# Tuning a minibinder against an ArsR family regulator

The starting design is a 94-residue helical minibinder set against an ArsR family transcriptional regulator, or possibly one domain of it.

Target sequence: MRSNDPADALHAILNMRRYLLLKHIAGDPTGCTISQLQASLPEQSPTGIYRDCLALEHAGLIQPTGGIPRRPHVESSWELATDVHALLATLAASFPARS

Starting binder: MSKSKYSFFDRKFLFALLRLAIRIAKNEYGLPEGEEKVAESLVDKAEESENSKEAAENIFKALEPLKDYFKANKIEDVEEILEALKFMIKDILQ

This is the structural model for those sequences.
């Protein structure tokens, strides 16, 4: 379920761990599993990566690959939910620049 | 040493993110309009610069008054947010 507060979406991006996860997910058009993300970010635990992915999903930045619900026997795989630039433009429209 | 030129995390992303952060600081955390305008002007100058070092210097100048203002207003996660922004500046402009 997506947050209605634009500040929550920005807060999700403004974290070094979540930014790095988002970069890796955006860089793989077939999606990224938790195992692949951990291999790229070995100082982060799988549990931490999963929680950060849930935060990014809540913010509307990523989704399960293909929109397929997660399953108990299938490793989670993540893809971008939308174009990051389009998301930022939509959020910026909530705070119009008057100058 | 092959690099993809298609990255979602480019200069356009960085400057859009910085402007959004400034507007949220104004709208949600009470950043004064004068300080908002100064920060926006520095981001504009950074975006117009072709020199990455000059662009980064202007962005860091835009961030300085935001840091002090947020700390004075006891905003949570300020240092974490600023660390993320500083990392993104180096990652994208270098």
């Amino acid at each position: 379920m997506r947050s209605n507060d634009p500040a929550d979406a920005l807060h999700a991006i403004l974290n070094m761990r979540r930014y790095l996860l988002l970069k890796h997910i955006a860089g793989d058009p077939t999606g990224c599993t938790i195992s692949q993300l951990q291999a790229s970010l070995p100082e982060q635990s799988p549990t931490g990566i999963y929680r950060d992915c849930l935060a990014l999903e809540h913010a509307g930045l990523i989704q399960p690959t293909g929109g397929i619900p997660r399953r108990p026997h299938v490793e989670s795989s993540w893809e971008l939910a939308t174009d990051v630039h389009a998301l930022l433009a939509t959020l910026a429209a909530s705070f119009p620049a008057r100058s | 040493m092959s690099k993809s030129k298609y990255s979602f995390f480019d200069r356009k992303f960085l400057f859009a993110l910085l402007r959004l952060a400034i507007r949220i600081a104004k709208n949600e955390y009470g950043l004064p309009e004068g300080e908002e305008k100064v920060a926006e002007s520095l981001v504009d100058k950074a975006e117009e610069s072709e020199n990455s070092k000059e662009a980064a210097e202007n962005i860091f100048k835009a961030l300085e008054p935001l840091k002090d203002y947020f700390k004075a207003n006891k905003i949570e996660d300020v240092e974490e947010i600023l660390e993320a922004l500083k990392f993104m500046i180096k990652d994208i402009l270098q």

All structures and outcomes here are computed predictions, with no experimental check behind them.

The binder's N-terminal loop places Phe8 by target Leu80 and His85, and Phe9 against target Tyr19, Leu22 and Lys23. Helix 1 lays Phe13, Leu17, Leu20 and Ile24 along a hydrophobic strip that includes target Leu88, Leu10 and Phe95. Helix 4 covers the neighbouring surface, from target Leu14 to Lys23. Each variant mutates the running best, initially this design.

## 1. Asn27 to Met, Asp91 to Met

Asn27 rests on target Phe95, while Asp91 hydrogen bonds to target Tyr19 and forms a salt bridge with target Lys23. The predicted verdict on this variant is strongly detrimental.

No reliable complex emerges, and the starting design stays. Methionine cannot reproduce the polar pairings of Asp91, a plausible cause, though the two mutations are not separated.

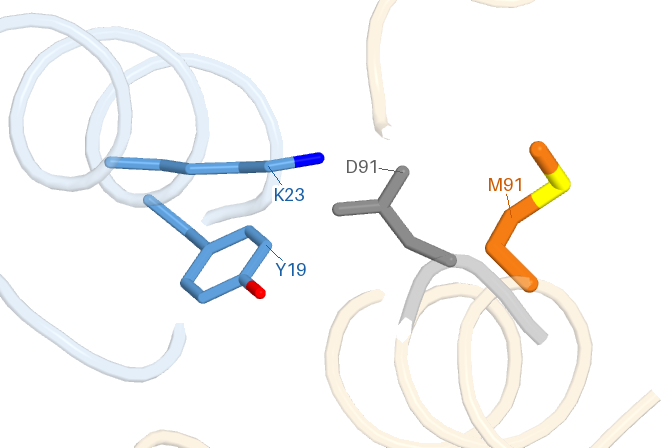
Asp91 to Met beside target Tyr19 and Lys23, with the old side chain gray, the new one orange and target residues blue. Each close-up shows one of several predicted models, with close polar atoms joined by dashes; only those that persist from model to model count as bonds in the text.

## 2. Ile24 to Val

Ile24, in helix 1, touches target Ala7, Leu10 and Phe95. With valine there, the binder is expected to bind about as well, so the mutation is not kept.

Val24 retains those partners and adds target Pro6, while small gains and losses appear elsewhere. The site seems content with either branched hydrophobic side chain.

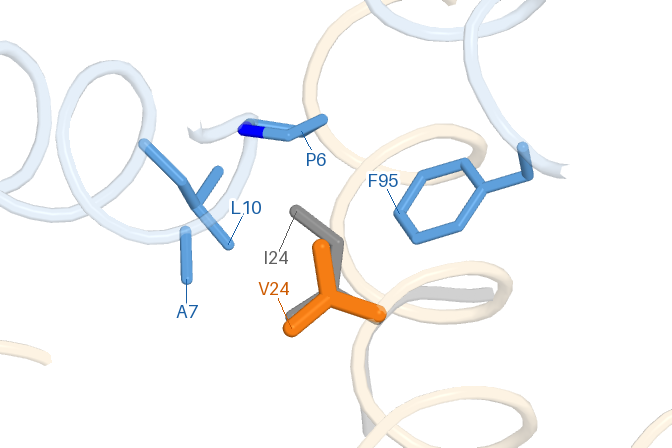
Ile24 to Val among target Pro6, Ala7, Leu10 and Phe95.

## 3. Phe9 to Val, Phe13 to Leu, Ala21 to Pro, Phe87 to Leu

Phe9 meets target Tyr19, Leu22 and Lys23, Phe13 meets target Val84 and Leu88, and Phe87 covers target Met16, Tyr19 and Leu20. Ala21 grazes target Leu10. Against the running best, this variant ranks far lower for predicted binding.

Its placement is uncertain. Three aromatic rings are gone and proline may disrupt helix 1, so several causes are possible.

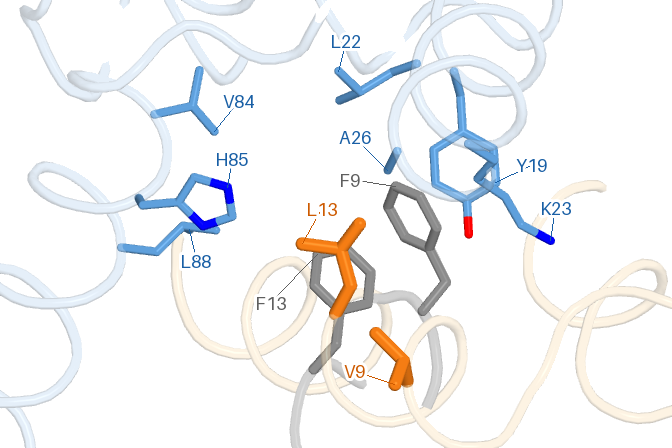
Phe13 to Leu and Phe9 to Val, with target residues including Tyr19, Leu22, Val84 and Leu88.

## 4. Lys37 to Asn, Phe87 to Arg

Lys37, in helix 2, only brushes target Ser99, whereas Phe87 lies on target Met16, Tyr19 and Leu20. In the prediction, this pair badly underperforms the running best.

There is no dependable pose to inspect. Putting a charge against that hydrophobic patch is the likelier problem, although Asn37 cannot be cleared.

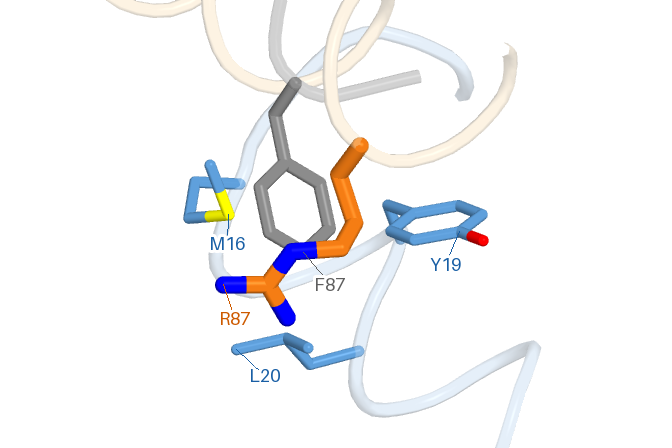
Phe87 to Arg beside target Met16, Tyr19 and Leu20.

## 5. Ala21 to Ile

Ala21 sits in helix 1, its methyl group just reaching target Leu10. The call for isoleucine is that predicted binding is up, and this becomes the running best.

Ile21 presses against target Leu14, probably filling space that alanine leaves open. Further along, binder Lys26 and Asn27 gain hydrogen bonds to the backbone of target Arg98 and Pro96, respectively, while binder Leu17 and Ile24 lose contact with target Leu10.

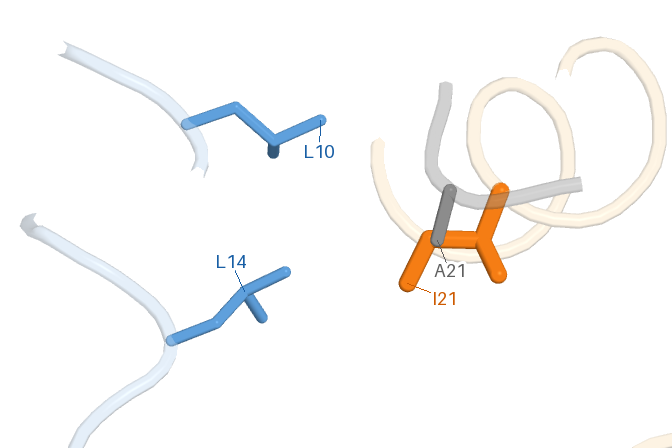
Ala21 to Ile with target Leu10 and Leu14.

## 6. Phe13 to Leu, Lys26 to Arg

Phe13 sits on target Val84 and Leu88, and Lys26 bonds to the backbone of target Arg98. With both mutated, modelled binding worsens.

Leu13 keeps target Leu88 but trades Val84 for His85, and Arg26 finds no lasting partner. Either the smaller hydrophobic side chain or the missing hydrogen bond could be responsible.

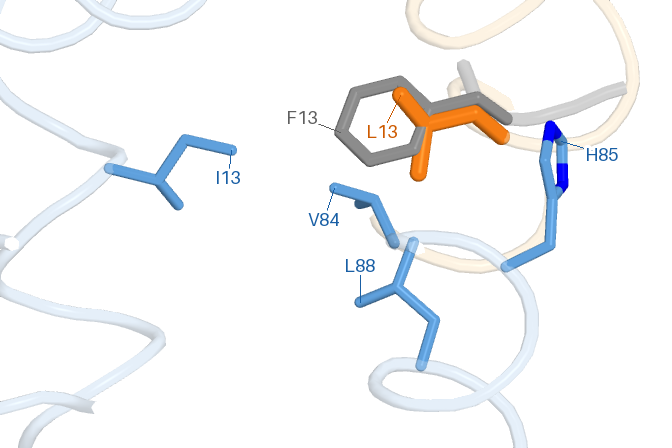
Phe13 to Leu among target Ile13, Val84, His85 and Leu88.

## 7. Phe13 to Leu

Here the ring that touches target Val84 and Leu88 is replaced on its own. The computed verdict is strongly detrimental.

Leu13 holds only target Leu88, the binder shifts, and binder Asp10 loses its hydrogen bond to target His85. The ring probably helps seat both helix 1 and the preceding loop. The contacts do not explain why the loss is milder alongside Arg26.

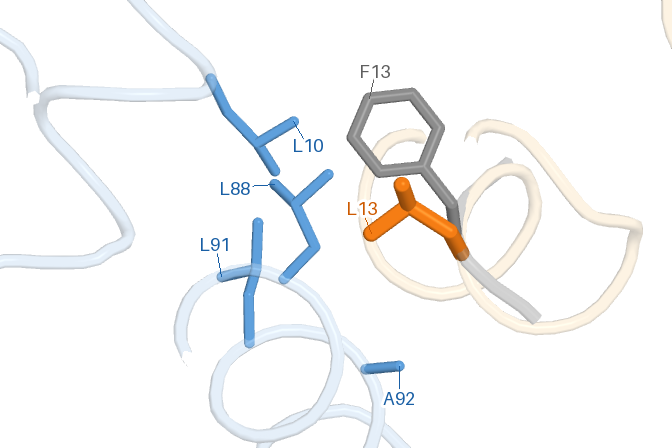
Phe13 to Leu near target Leu10, Leu88, Leu91 and Ala92, with the old binder overlaid on the new pose.

## 8. Tyr6 to Val, Phe9 to Tyr, Phe13 to Gln, Arg23 to Tyr

Tyr6 touches target Gly27, Phe9 the patch around target Leu22, and Phe13 target Val84 and Leu88. Arg23 hydrogen bonds to the backbone of target Ala92 and Phe95. Together, these mutations are predicted to make the binder bind far worse.

The complex cannot be placed with confidence. Polar glutamine at the hydrophobic site of Phe13 is a reasonable suspect, but the other mutations may contribute.

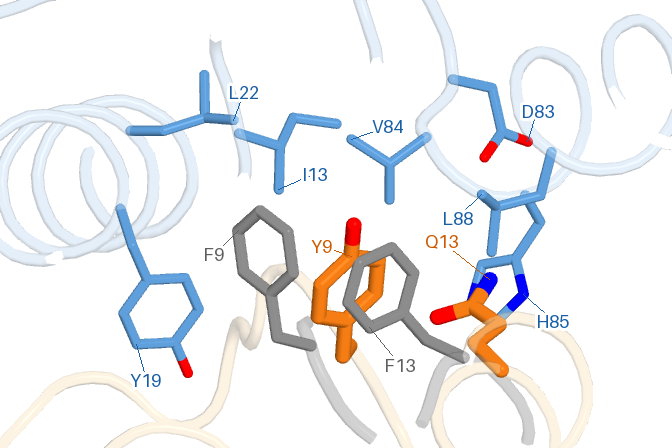
Phe9 to Tyr and Phe13 to Gln, overlaid on the earlier pose, near target Tyr19, Leu22, Val84 and Leu88.

## 9. Phe87 to Met

Phe87 extends from helix 4 onto target Met16, Tyr19 and Leu20. Compared with the running best, the methionine variant ranks far lower for predicted binding.

This single mutation is enough to leave the pose unresolved. Since methionine is also hydrophobic, the patch appears to need something more specific, probably the broad, rigid face of a ring.

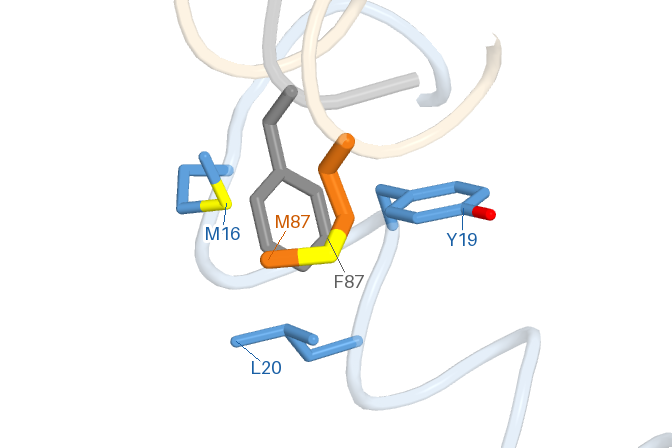
Phe87 to Met with target Met16, Tyr19 and Leu20.

## 10. Tyr6 to Ile, Ile81 to Leu

Tyr6 reaches from the loop to target Gly27, and Ile81, in helix 4, rests on target Leu14. As modelled, the pair underperforms the running best.

Ile6 makes no stable contact. Leu81 adds target Leu10 and His11, but binder Leu17 loses target Leu14. The new branching may disturb neighbouring side chains, or the lost loop contact may matter more.

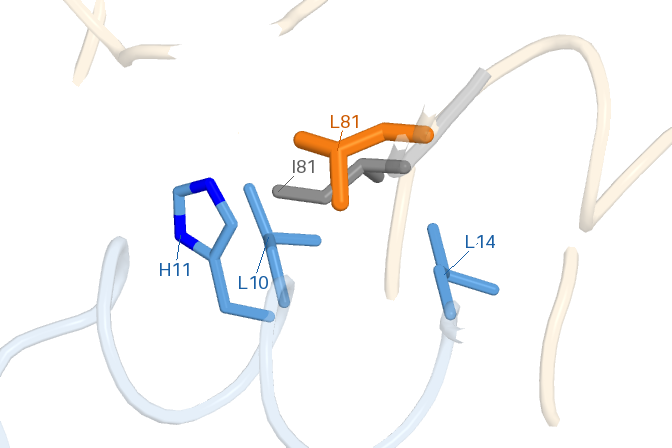
Ile81 to Leu among target Leu10, His11 and Leu14.

## 11. Ser2 to Arg, Ser7 to Tyr, Glu28 to Ile, Met88 to Tyr

Ser2 has no regular partner, Ser7 skims target His85, and Glu28 touches target Phe95. Met88 nestles among target Ile13, Leu14 and Tyr19. The call here is that predicted binding is sharply down.

Arg2 and Tyr7 do not engage, and Ile28 keeps target Phe95. Tyr88 retains target Tyr19 and bonds to the backbone of target Ile13, but gives up hydrophobic contact with target Ile13 and Leu14. That may be a poor exchange, though it is not tested alone.

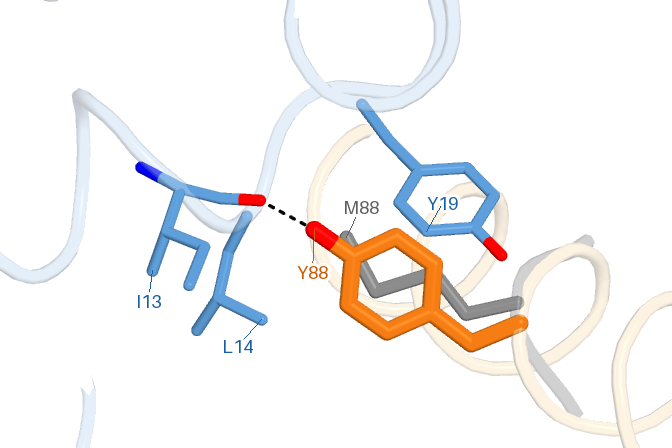
Met88 to Tyr beside target Ile13, Leu14 and Tyr19.

## 12. Ser2 to Tyr, Lys3 to Tyr

Both residues lie at the binder's N-terminus without consistent target contact. With two tyrosines there, expected binding holds, and the running best stays.

Neither ring finds the target, which probably explains the indifference. Binder Asp77 gains a hydrogen bond to target His11 without evident benefit.

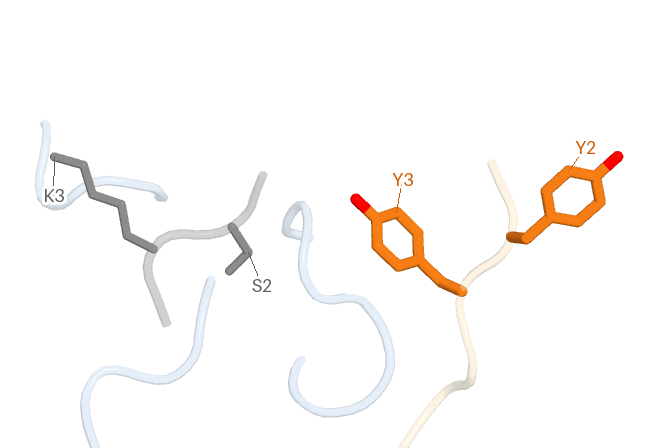
Ser2 to Tyr and Lys3 to Tyr, with the old binder overlaid on the new pose and no target residue close enough to draw.

## 13. Glu83 to Gln

Glu83, in helix 4, leans on target Met16. The predicted verdict on removing its charge is inconsequential, and the mutation is not carried forward.

Gln83 hardly reaches target Met16, and binder Leu17 loses target Leu14. Neither the charge nor these contacts seem decisive alone, which also cautions against blaming the Leu17 loss in variant 10.

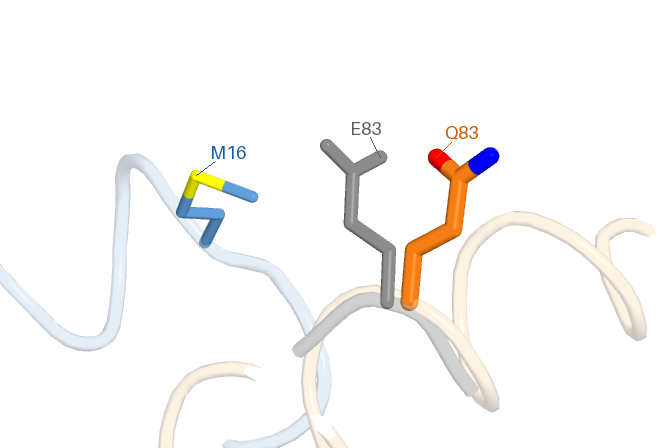
Glu83 to Gln next to target Met16.

## 14. Phe13 to Leu, Met88 to Ile

Phe13 contacts target Val84 and Leu88, while Met88 spans target Ile13, Leu14 and Tyr19. These mutations are expected to make the binder bind worse.

Leu13 again lies on target His85 and Leu88, and binder Asp10 loses its bond to target His85. The shorter Ile88 reaches only target Tyr19. Leu13 is unfavorable by itself, so the effect of Ile88 remains unclear.

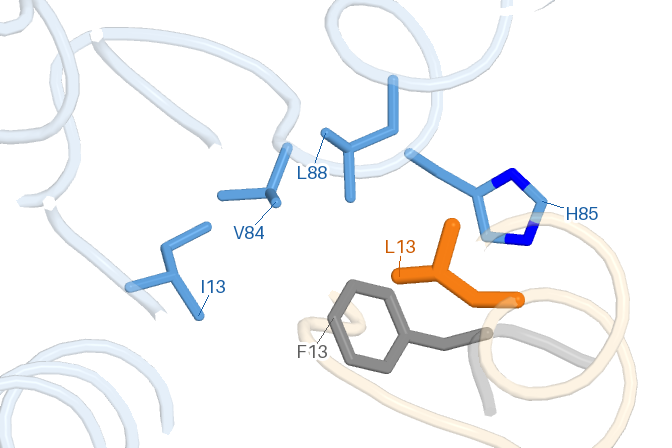
Phe13 to Leu with target Ile13, Val84, His85 and Leu88.

## 15. Arg23 to Lys, Lys26 to Glu, Asn27 to Tyr, Val78 to Trp

The first three hydrogen bond to the target's C-terminal backbone: Arg23 at target Ala92 and Phe95, Lys26 at target Arg98, and Asn27 at target Pro96. Val78 has no settled contact. Benchmarked against the running best, this variant ranks higher for predicted binding, and all four mutations are kept.

Lys23 lies on target Phe95, and Glu26 forms a salt bridge with target Arg98. Tyr27 covers target Phe95 and Pro96 and hydrogen bonds to target Arg98, while Trp78 stays unengaged. Complementary charge and aromatic packing plausibly outweigh the lost backbone bonds, but no single mutation can take the credit.

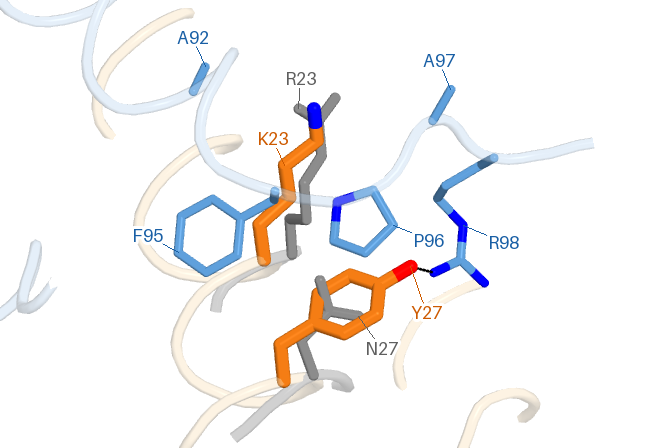
Arg23 to Lys and Asn27 to Tyr along target Ala92, Phe95, Pro96, Ala97 and Arg98.

## 16. Phe13 to Tyr, Leu20 to Glu, Lys23 to Gln, Tyr29 to Asp

Phe13 touches target Val84 and Leu88, and binder Leu20 sits among target Leu10, Leu91, Ala92 and Phe95. Binder Lys23 meets target Phe95, and Tyr29 has no steady partner. This set falls far short of the running best in the prediction.

The pose shifts, and binder Phe9 loses target Tyr19 and Leu22. Tyr13 meets target Leu88 and Ala92, Glu20 and Gln23 touch only target Phe95, and Asp29 stays free. A carboxylate in the hydrophobic site at position 20 is probably costly, and the hydroxyl of Tyr13 may add to that.

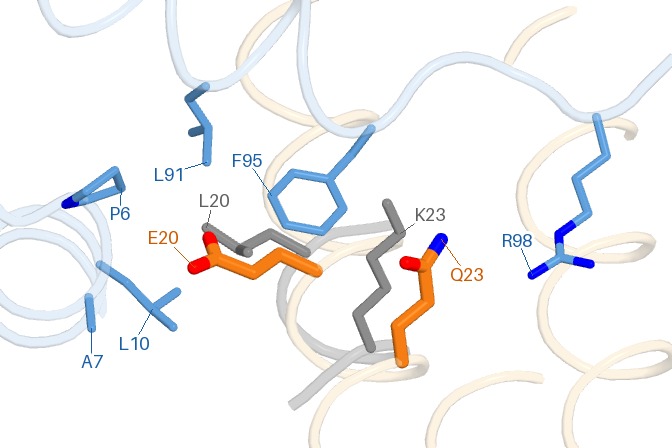
Leu20 to Glu and Lys23 to Gln near target Leu10, Leu91 and Phe95, with the old binder overlaid on the new pose.

## 17. Phe9 to Val, Phe13 to Tyr, Glu26 to Gln, Asp91 to Glu

Phe9 touches target Tyr19, Leu22, Lys23 and Val84, and Phe13 target Val84 and Leu88. Glu26 pairs with target Arg98, and Asp91 with target Tyr19 and Lys23. The call is that computed binding is far down.

No trustworthy pose results. Two aromatic sites and two salt bridges are altered at once, so the cause cannot be assigned.

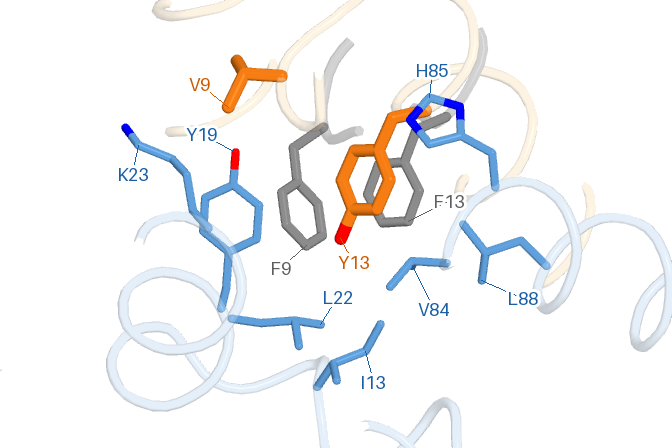
Phe13 to Tyr and Phe9 to Val, with target residues including Tyr19, Leu22, Val84 and Leu88.

## 18. Ala16 to Leu, Ile24 to Val

In helix 1, Ala16 scarcely reaches target Leu88, and Ile24 contacts target Leu10 and Phe95. With this pair, predicted binding improves, and both mutations join the running best.

Leu16 spreads over target His85, Leu88 and Ala89, Val24 adds target Pro6 and Ala7, and binder Phe13 gains target Ile13 and Tyr19. Filling space at position 16 is an attractive explanation because Val24 alone is neutral in variant 2. That test uses a different background, however, so both may contribute.

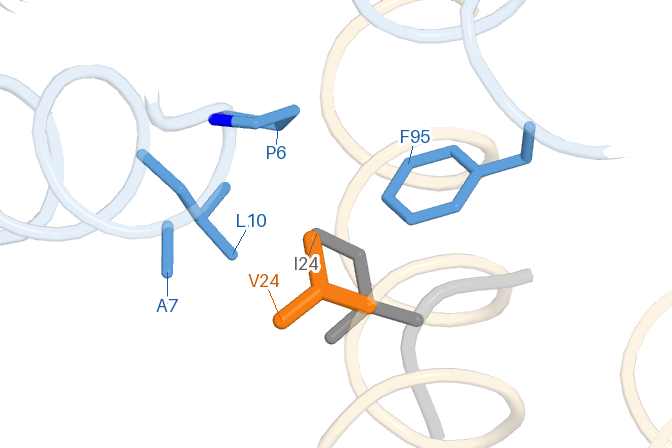
Ile24 to Val with target Pro6, Ala7, Leu10 and Phe95.

## 19. Asp10 to Phe, Phe87 to Met

Asp10 hydrogen bonds to target His85, and Phe87 covers target Met16, Tyr19 and Leu20. The modelled verdict is strongly detrimental.

Phe10 takes over the patch of target Tyr19, Leu22, Lys23 and Ala26, and binder Phe8 loses its backbone bond to target His85. Met87 keeps only target Met16. Given variant 9, methionine may suffice to explain the drop, though the rearranged loop could add to it.

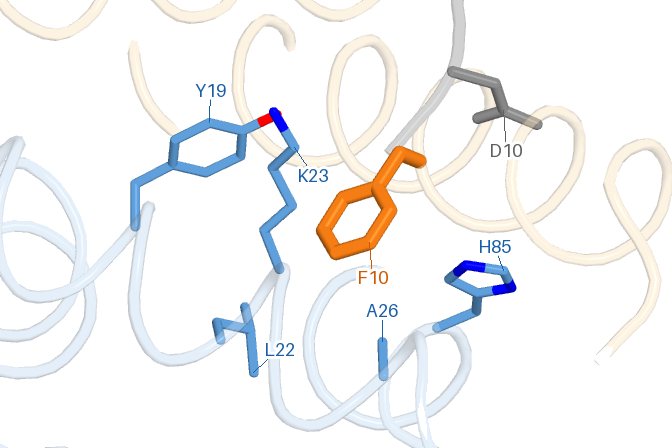
Asp10 to Phe with target Tyr19, Leu22, Lys23, Ala26 and His85.

## The final design and what the target wants

The overall best is variant 18, predicted to bind far better than the start. It carries Ala16 to Leu, Ala21 to Ile, Arg23 to Lys, Ile24 to Val, Lys26 to Glu, Asn27 to Tyr and Val78 to Trp.

Final binder: MSKSKYSFFDRKFLFLLLRLIIKVAEYEYGLPEGEEKVAESLVDKAEESENSKEAAENIFKALEPLKDYFKANKIEDWEEILEALKFMIKDILQ

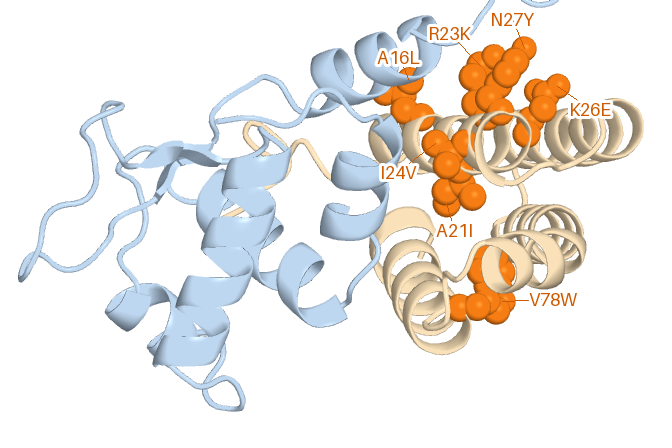
The final complex, with the target pale blue, the binder pale orange and side chains that differ from the start as orange spheres.

The predictions favor phenylalanine at binder positions 13 and 87, facing the patches around target Leu88 and Tyr19, where even a single hydrophobic replacement costs heavily. They also favor a well-filled aliphatic face on helix 1, made of Leu16, Leu17, Leu20, Ile21 and Val24, with the gain isolated only for Ile21. Binder Phe9 and Met88 look worth keeping, although they are only ever mutated in combination.

At the rim, the favored design pairs acidic residues with target partners: Glu26 with target Arg98, Asp91 with target Tyr19 and Lys23, and Asp10 with target His85. Binder Tyr27 supplies a ring for target Phe95 and Pro96.

The predictions argue against removing the central rings and, less directly, against charges at binder positions 20 and 87, proline within helix 1, or hydrophobic replacements for the rim aspartates. Bulk at the free N-terminus brings no predicted gain, and seems better spent where a small side chain falls just short of a hydrophobic target surface.